The target was the BclA C-terminal domain-containing protein from Lachnospiraceae, possibly a single domain of it.

Target sequence: MPLVFDRNGAVLGDAVVHGQNSPDITIRQPGTYYVSFHGAVTPGPGAAFPLSVRLFLTSQGTEVAGASAVHTFTAPGTTAGMSFSQILDVSSAPAVLQVNSEGGGFIYGEVNICVIKLY

Starting nanobody (VHH), numbered sequentially along the chain: EVQLQASGGGLVQPGGSLRLSCAASGITISDAFLSWYRQAPGKQREVVATIIPDGRTFYQDSVEGRFTISRDMAKNTVYLQMNSLKPEDTAVYFCNAILIGRGTSEYWGQGTQVTVSS

Predicted structure:
């Protein structure tokens, strides 16, 4: 399911739009973009271990190759810092980006996504 | 207090060269995404060159091969060497710095005018 960002982590002028408390990050101009994600992930209550989380970037609902991270928790009460980055070519706009999670219910903290137009 | 001070613009003939400088204070440029943008009258501001923290560089197609972005860590300064200048390169040029940490911070320098005319 897509993560919701409650503040703007994308710092770009006219090319990238993100509304507060939205999973959507909209690229409005074609171009080449650097995408960086980081956040803290903690297993939700009542989880069974081992428990794996996978975070991955989608563009228009399709996974972006290489824009993912995996972590396996072995105990409750632990938090993992997770990050990925990727260079993304956007050939047609608009393109909606989201970060998705799979593997179970997780608690997210200090999540940030940054989308930078390189050229 | 973060400041980016862009300089080095001017009037130059087609085929000429200029080197823009952007001196940074209040941040360490080795950690930053550093870009040069330009804005021609009546047009949207566009990114022309970027250097990222690992040193890789990226260029808009129209300037690749002619422009070179670089940085000097000792002087905390980013440069844009502009060679083989064309009238279509006429614009105000701005330096930009983005730092990704616990949050993302973006800083802009004041523009420097580049005019390419015969």
């Amino acid at each position: 399911m897509p993560l919701v960002f409650d503040r703007n982590g994308a710092v770009l002028g006219d090319a990238v739009v993100h509304g507060q408390n939205s999973p959507d990050i909209t690229i409005r101009q074609p171009g080449t973009y650097y995408v960086s994600f980081h956040g803290a992930v903690t297993p939700g209550p009542g989880a069974a271990f081992p428990l794996s989380v996978r975070l991955f970037l989608t563009s228009q609902g399709t996974e972006v190759a290489g824009a993912s991270a995996v972590h396996t928790f072995t105990a409750p009460g632990t938090t993992a810092g997770m990050s990925f980055s990727q260079i993304l070519d956007v050939s047609s706009a608009p393109a909606v980006l989201q970060v998705n999670s799979e593997g179970g219910g997780f608690i997210y903290g200090e999540v940030n996504i940054c989308v930078i137009k390189l050229y | 207090e973060v400041q980016l001070q862009a300089s080095g613009g001017g009037l130059v003939q087609p085929g000429g060269s200029l080197r823009l400088s952007c001196a940074a204070s209040g941040i360490t440029i080795s950690d930053a995404f550093l870009s040069w943008y330009r804005q021609a009258p009546g047009k949207q501001r566009e990114v022309v060159a970027t250097i990222i923290p690992d040193g890789r560089t990226f260029y808009q197609d129209s300037v690749e091969g002619r422009f070179t972005i670089s940085r000097d860590m000792a002087k905390n300064t980013v440069y844009l060497q502009m060679n083989s200048l064309k009238p279509e390169d006429t614009a105000v040029y701005f330096c930009n710095a983005i730092l990704i940490g616990r949050g993302t911070s973006e800083y802009w320098g004041q523009g420097t005018q580049v005019t390419v005319s015969s």

Every structure and binding effect described here was predicted by computation, not measured.

## Variant 1: position 100

According to the prediction, I100L in CDR3 made the binder no better or worse at holding the target. Ile100 had rested against target Cys114, and leucine kept that contact while also reaching target Ile116. The two isomers are similarly hydrophobic, which may explain why the swap mattered so little here. The starting design remained the incumbent.

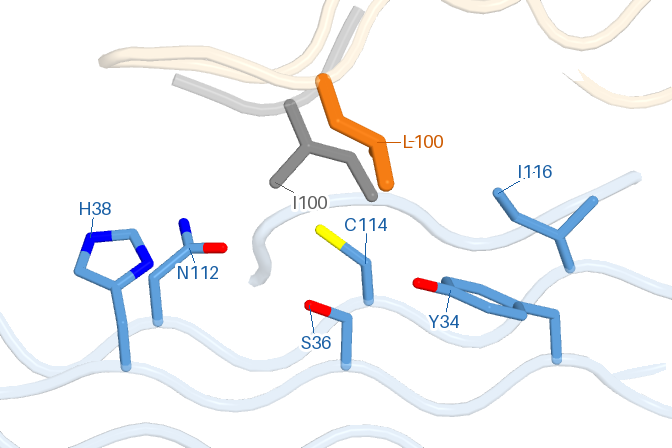
I100L is shown near target Tyr34, Cys114 and Ile116, with the old side chain gray, the new one orange and target residues blue. Dashes in these pictures mark polar contacts in a single prediction; the text goes by what most predictions agree on, which may be fewer bonds.

## Variant 2: all three CDRs

In a word, the predicted result of F33Y+Y59L+I100A+G103Q was neutral. The binder nevertheless adopted a different pose. In CDR1, Phe33 had lain against target Tyr34 and Ile116, whereas Tyr33 met target Gly44 and Pro45. Ala100 sat by target Gly105, and Leu59 in CDR2 made no lasting contact. Gln103 in CDR3 settled among target residues 4 to 7 and Val111, forming hydrogen bonds to their backbone. The new contacts brought no net advantage, and the incumbent stayed.

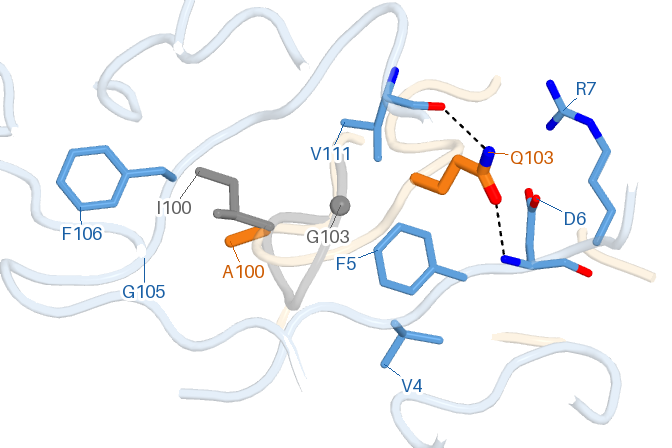
G103Q and I100A are shown near target Val4, Phe5, Asp6, Arg7 and Val111, with the old binder laid onto the new pose.

## Variant 3: the middle of CDR3

Compared with the incumbent, G101S+R102P+T104N was predicted to enhance affinity. Thr104 had hydrogen-bonded to target Asn112 and touched Cys114. Asn104 kept both interactions and added hydrogen bonds to the backbone of target Gly9 and Ile113, as suits an amide that can both donate and accept. Binder Ile100 also gained contact with target Ser36.

Neither Ser101 nor Pro102 engaged the target steadily, and the backbone hydrogen bond from Gly101 to target His38 disappeared. Proline may have stiffened the loop, but no swap could be credited alone. All three were carried forward in the new incumbent.

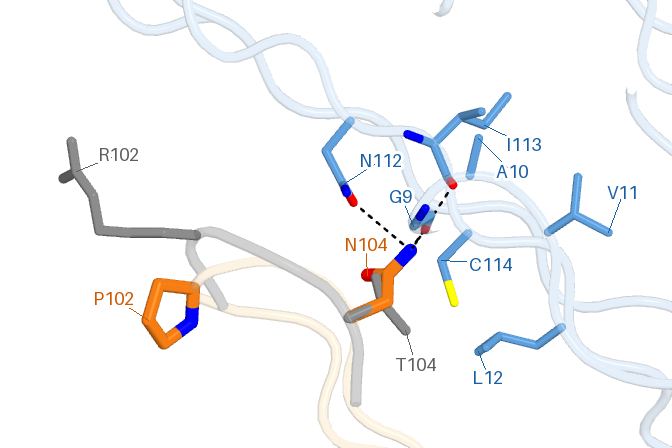
T104N and R102P are shown with target Gly9, Asn112, Ile113 and Cys114.

## Variant 4: positions 33, 56, 100 and 104

The predicted effect of F33L+R56G+I100L+N104G on binding was strongly detrimental. No reliable complex emerged, so only the former contacts could be read. Glycine removed the polar side chain at 104, while both leucines altered residues that had touched target Tyr34 and Ile116. Arg56 in CDR2 had only grazed target Ile87. The blame could not be divided, and the variant was dropped.

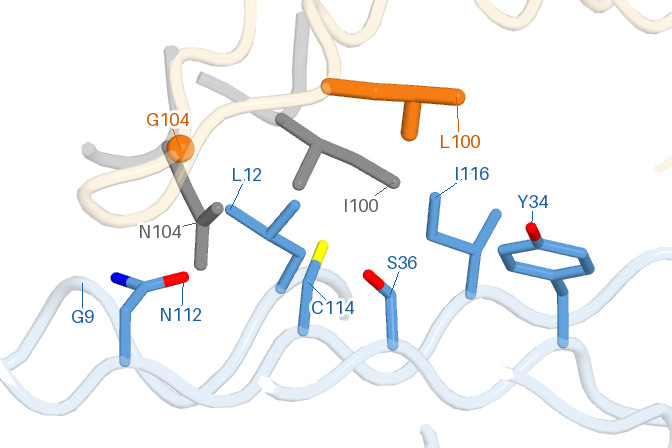
N104G and I100L are shown near target Tyr34, Asn112 and Cys114, with the variant laid onto the earlier design's pose.

## Variant 5: positions 32, 104 and 105

The prediction had A32V+N104P+S105T holding the target less well. Pro104 lay against target Ala10, Asn112 and Cys114 but made none of asparagine's hydrogen bonds, and binder Ile100 lost touch with target Ser36. Positions 32 in CDR1 and 105 in CDR3 had no steady contacts before or after. Proline, lacking both a polar side chain and a backbone NH, was therefore the likeliest cause, though it was not isolated. The incumbent was retained.

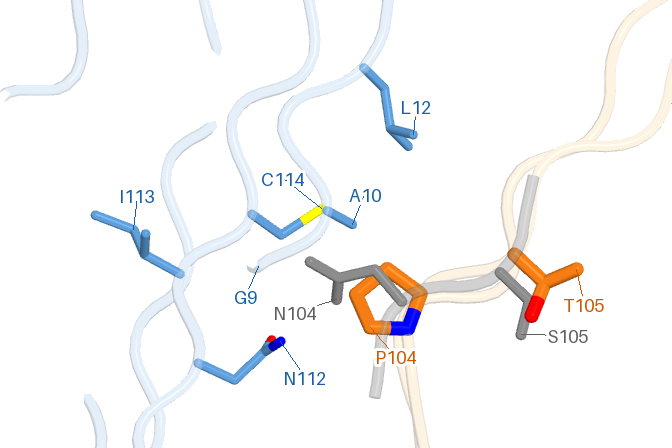
N104P and S105T are shown with target Ala10, Asn112 and Cys114.

## Variant 6: position 33

Summed up in a word, the forecast for F33L was worse. Phenylalanine had spanned target Tyr34 and Ile116, but the smaller leucine reached only Tyr34. Other contacts shifted too: framework Val47 lost target Lys117, Ile100 lost target Cys114, and Ile98 in CDR3 exchanged target Leu12 for Cys114. In this setting leucine apparently covered the hydrophobic patch less completely, and Phe33 stayed.

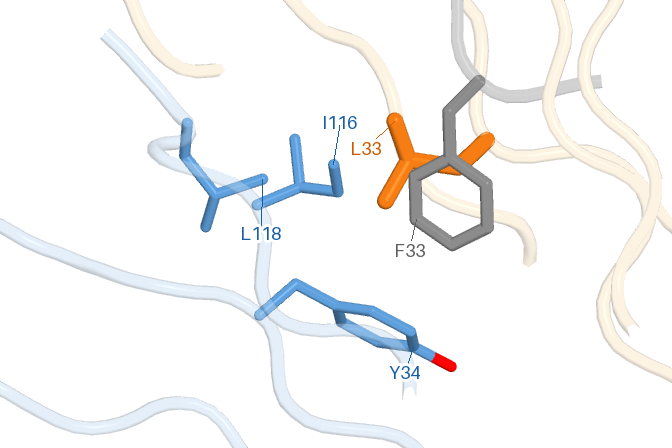
F33L is shown with target Tyr34, Ile116 and Leu118.

## Variant 7: positions 33, 58 and 106

Relative to the incumbent, F33G+F58Y+E106I was expected to reduce affinity sharply. The model found no convincing pose. Glycine removed the side chain that had covered target Tyr34 and Ile116. Tyrosine added a hydroxyl to Phe58 of CDR2, which had nestled against target Ile87, Leu118 and Tyr119, and isoleucine replaced the CDR3 glutamate beside target Leu12. Stripping position 33 was a plausible cause, but the others could have contributed. None was kept.

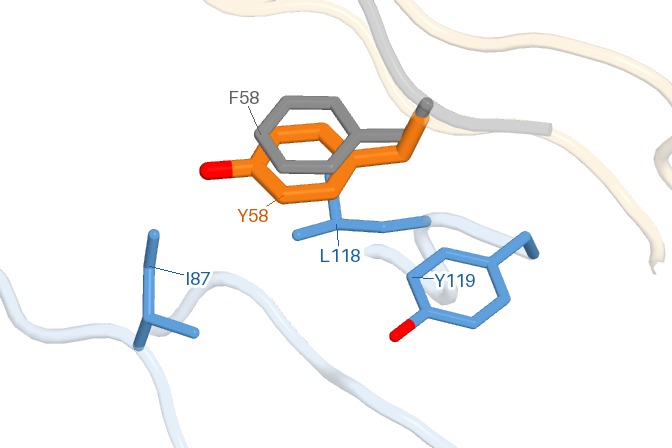
F58Y is shown with target Ile87, Leu118 and Tyr119.

## Variant 8: position 104

The computed effect of N104S on binding was neutral. Serine gave up the hydrogen bonds to the backbone of target Gly9 and Ile113, along with the Cys114 contact, but kept a hydrogen bond to target Asn112 and touched Ala10. Those backbone bonds thus seemed dispensable, and a small, uncharged polar group facing Asn112 appeared to suffice. The incumbent kept its asparagine.

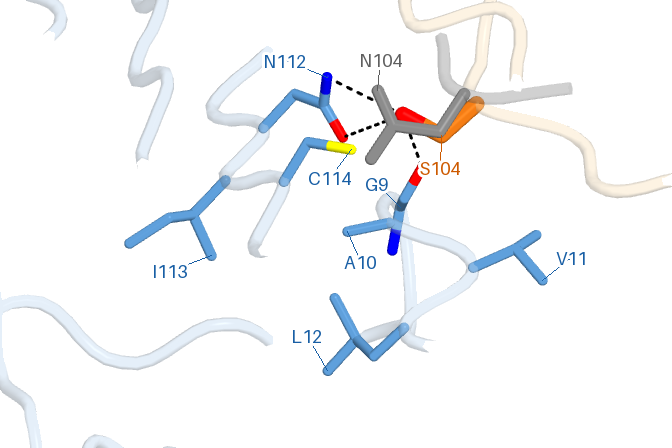
N104S is shown with target Gly9, Ala10, Asn112 and Ile113.

## Variant 9: CDR2 and CDR3

By the prediction, R56M+F58I+I98M+N104I made the binder much worse at holding the target. It could not be placed with confidence. The swaps removed the aromatic ring beside target Leu118 and Tyr119, put a more flexible chain where Ile98 had met target Leu12 and Ile116, and left position 104 without side-chain hydrogen bonding. Arg56 had been only marginally involved. With several contacts disturbed at once, the cause remained open, and the variant was discarded.

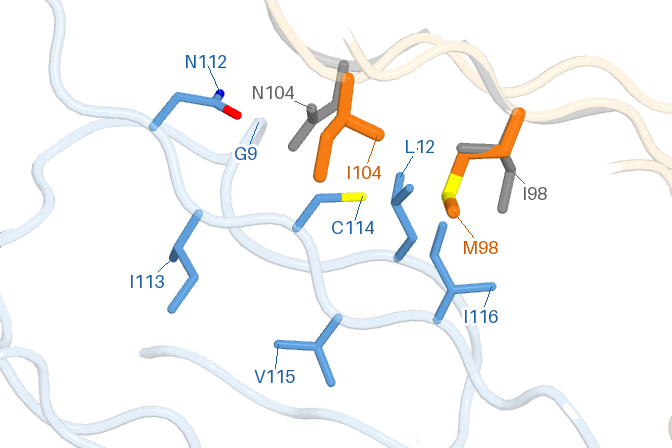
N104I and I98M are shown near target Leu12, Asn112 and Ile116, with the variant laid onto the earlier design's pose.

## Variant 10: positions 54, 100 and 104

The short verdict predicted for D54S+I100L+N104R was much worse. Again no dependable pose was found. Asp54 in CDR2 had made no steady contact, and I100L had been harmless in the starting design. Suspicion therefore fell on Arg104, a long, charged residue where a compact amide had lain against the target, although this remained an inference. The incumbent stood.

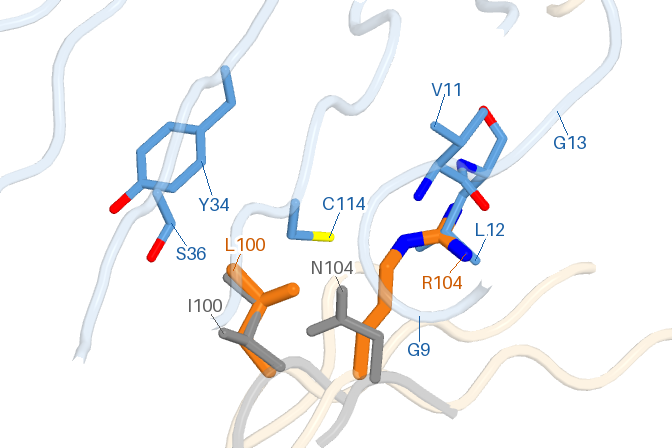
N104R and I100L are shown near target Gly9, Tyr34 and Cys114, with the variant laid onto the earlier design's pose.

## Variant 11: positions 33, 52, 99 and 103

Against the incumbent, F33L+I52L+L99R+G103S was predicted to raise affinity. This time Leu33 reached both target Tyr34 and Ile116. Leu52 in CDR2 brushed target Tyr34, Ile87 and Leu118, and Ser103 lightly touched target His38 and Asn112. Position 99 in CDR3 made no steady contact as either leucine or arginine.

The larger change was a resettling of CDR3. The backbones of Ile100 and Pro102 formed hydrogen bonds to target His38, and Asn104 now bonded to target Ser36 as well as Asn112. Ile98 traded target Leu12 for Cys114, while Ile100 left target Ser36 and Cys114. Since F33L alone had been unfavorable, its companions apparently accommodated or outweighed it. All four swaps entered the new incumbent.

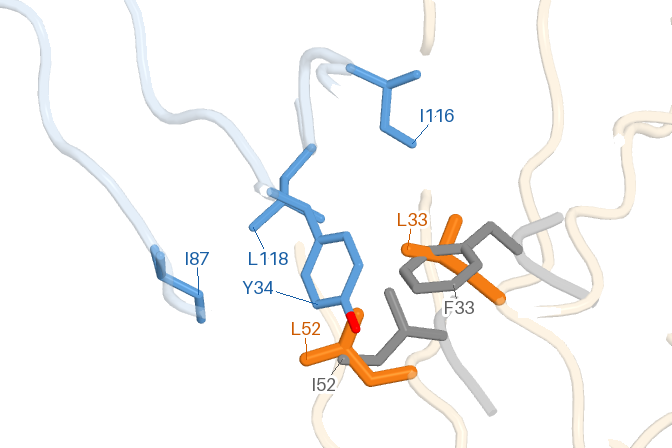
F33L and I52L are shown with target Tyr34, Ile87, Ile116 and Leu118.

## Variant 12: positions 33 and 103 to 105

The modelled effect of L33D+S103F+N104W+S105G on binding was severely detrimental. No credible complex formed in the model. Aspartate brought a charge to the position facing target Tyr34 and Ile116, and bulky rings replaced small polar residues near target Ser36, His38 and Asn112. Ser105 had merely skimmed target Val11. Either burying a charge or crowding the loop could have explained the loss, and nothing was carried forward.

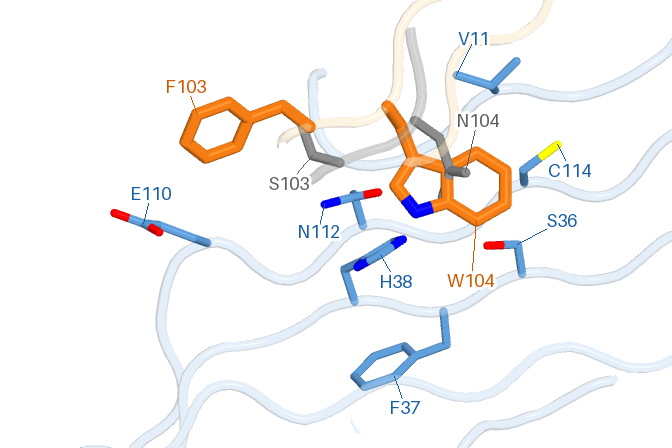
N104W and S103F are shown near target Ser36, His38 and Asn112, with the variant laid onto the earlier design's pose.

## Variant 13: positions 33, 52, 102 and 104

According to the model, L33I+L52I+P102A+N104R left the binder far less able to hold the target. Its placement was too uncertain to yield contacts. The isoleucines changed the branching of side chains near target Tyr34, and alanine freed the backbone that had bonded to target His38. Arginine again displaced the amide at 104, reinforcing the earlier suspicion without proving it. The incumbent was unchanged.

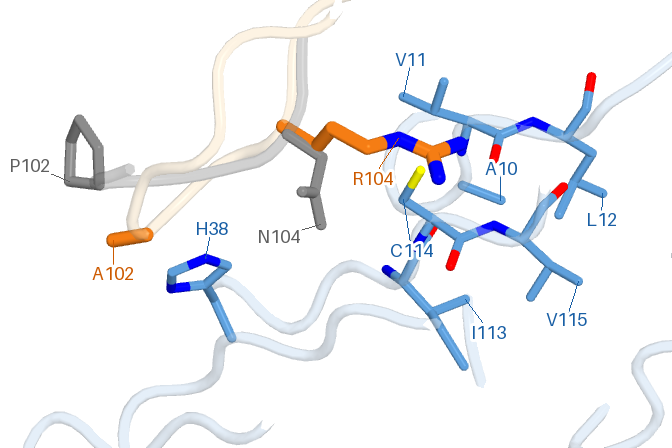
N104R and P102A are shown near target Val11, His38 and Cys114, with the variant laid onto the earlier design's pose.

## Variant 14: an acid at 104

Put briefly, the prediction for N104D was far worse. Aspartate kept a hydrogen bond to target Ser36, its own backbone bond to target Asn112 and the Cys114 contact. It lost the side-chain bond to Asn112, the bond to the Ser36 backbone and the contact with target Val11, while binder Leu33 slipped off target Ile116. Aspartate has nearly asparagine's shape, so the loss probably reflected the missing hydrogen-bond donor and the cost of partly burying a charge. Asn104 stayed.

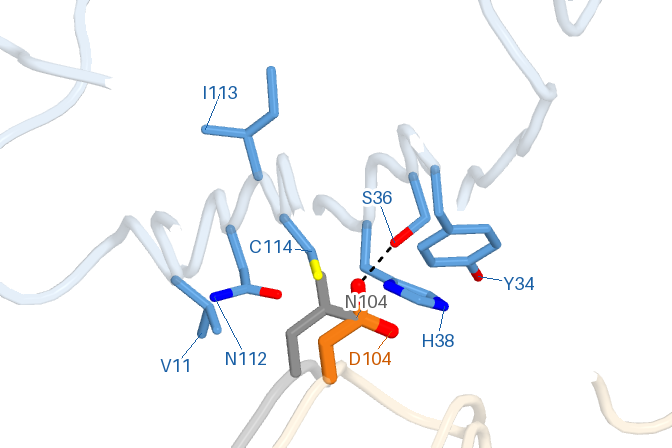
N104D is shown with target Val11, Ser36, Asn112 and Cys114.

## Variant 15: position 52

Compared with the incumbent, L52H was predicted to reduce affinity greatly. No trustworthy pose remained. Leucine had only lightly touched target Tyr34, Ile87 and Leu118, so its contacts did not explain a loss this large. A rigid, polar ring may have fitted poorly at that hydrophobic edge, or disturbed CDR2 itself. Leu52 was retained.

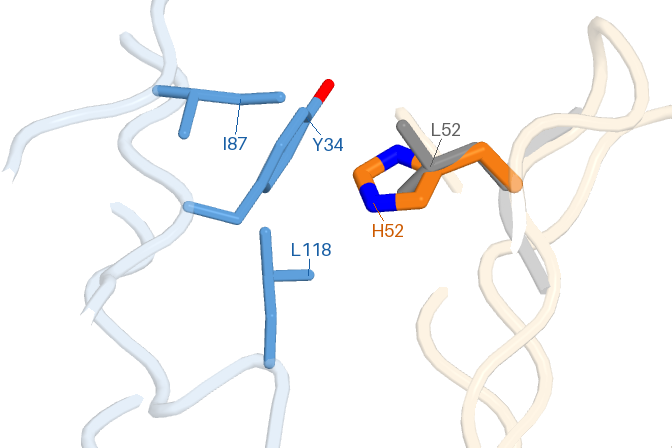
L52H is shown near target Tyr34, Ile87 and Leu118, with the variant laid onto the earlier design's pose.

## Variant 16: position 100

The predicted effect of I100L on binding was favorable. Like isoleucine, leucine lay against target Tyr34 and hydrogen-bonded through its backbone to target His38. The visible gain came elsewhere, as binder Leu52 settled more firmly against Tyr34. Moving the side-chain branch may have let the neighbors fit more closely around that ring. A swap that had been neutral in the starting design thus helped in its new surroundings, and it was kept.

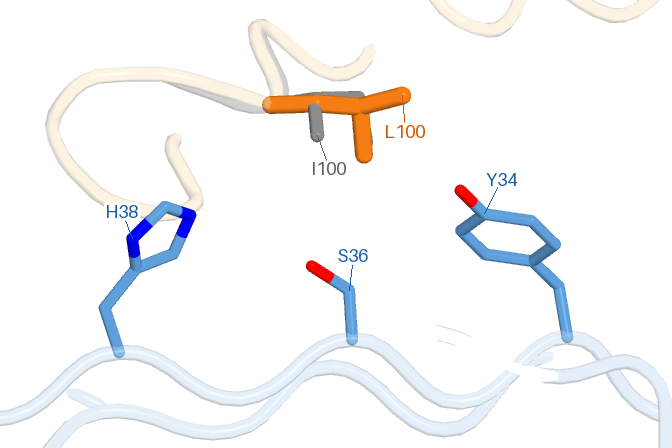
I100L is shown with target Tyr34, Ser36 and His38.

## The resulting design

Variant 16 was the best overall, carrying F33L+I52L+L99R+I100L+G101S+R102P+G103S+T104N. It was predicted to bind far better than the start, with a confidently modelled interface.

Final sequence: EVQLQASGGGLVQPGGSLRLSCAASGITISDALLSWYRQAPGKQREVVATILPDGRTFYQDSVEGRFTISRDMAKNTVYLQMNSLKPEDTAVYFCNAIRLSPSNSEYWGQGTQVTVSS

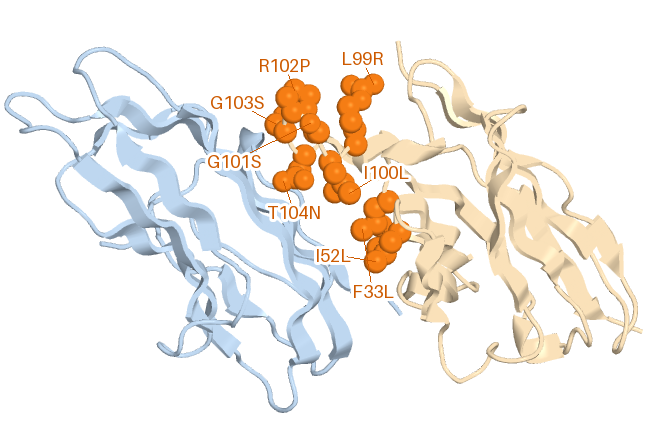
The whole final complex is shown with the target pale blue, the binder pale orange and the side chains that differ from the start as orange spheres.

## What the target wanted

The predictions favored hydrophobic cover across the target's strands. Binder Leu33, Leu52 and Leu100 gathered around target Tyr34, with Leu33 also reaching Ile116, while binder Ile98 covered target Val11, Cys114 and Ile116. The best choice among similar side chains at 33 and 100 depended on their neighbors.

At the target's C-terminal end, binder Val47 and Phe58 lay against Leu118 and Tyr119, and binder Thr50 hydrogen-bonded to the Leu118 backbone. Framework Arg45 formed a salt bridge with target Asp14. None of these positions was varied alone.

Beside the hydrophobic patch, the predictions favored compact, uncharged hydrogen bonding. The binder backbone at 100 and 102 engaged target His38, and Asn104 bonded to target Ser36 and Asn112. Serine was also tolerated at 104 in an earlier design.

The clearest things to avoid were aspartate at 104 and histidine at 52, each predicted to be very damaging alone. Glycine or aspartate at 33, replacements for Phe58, and glycine, proline, bulky or hydrophobic residues at 104 also fared poorly, though only in combination with other swaps.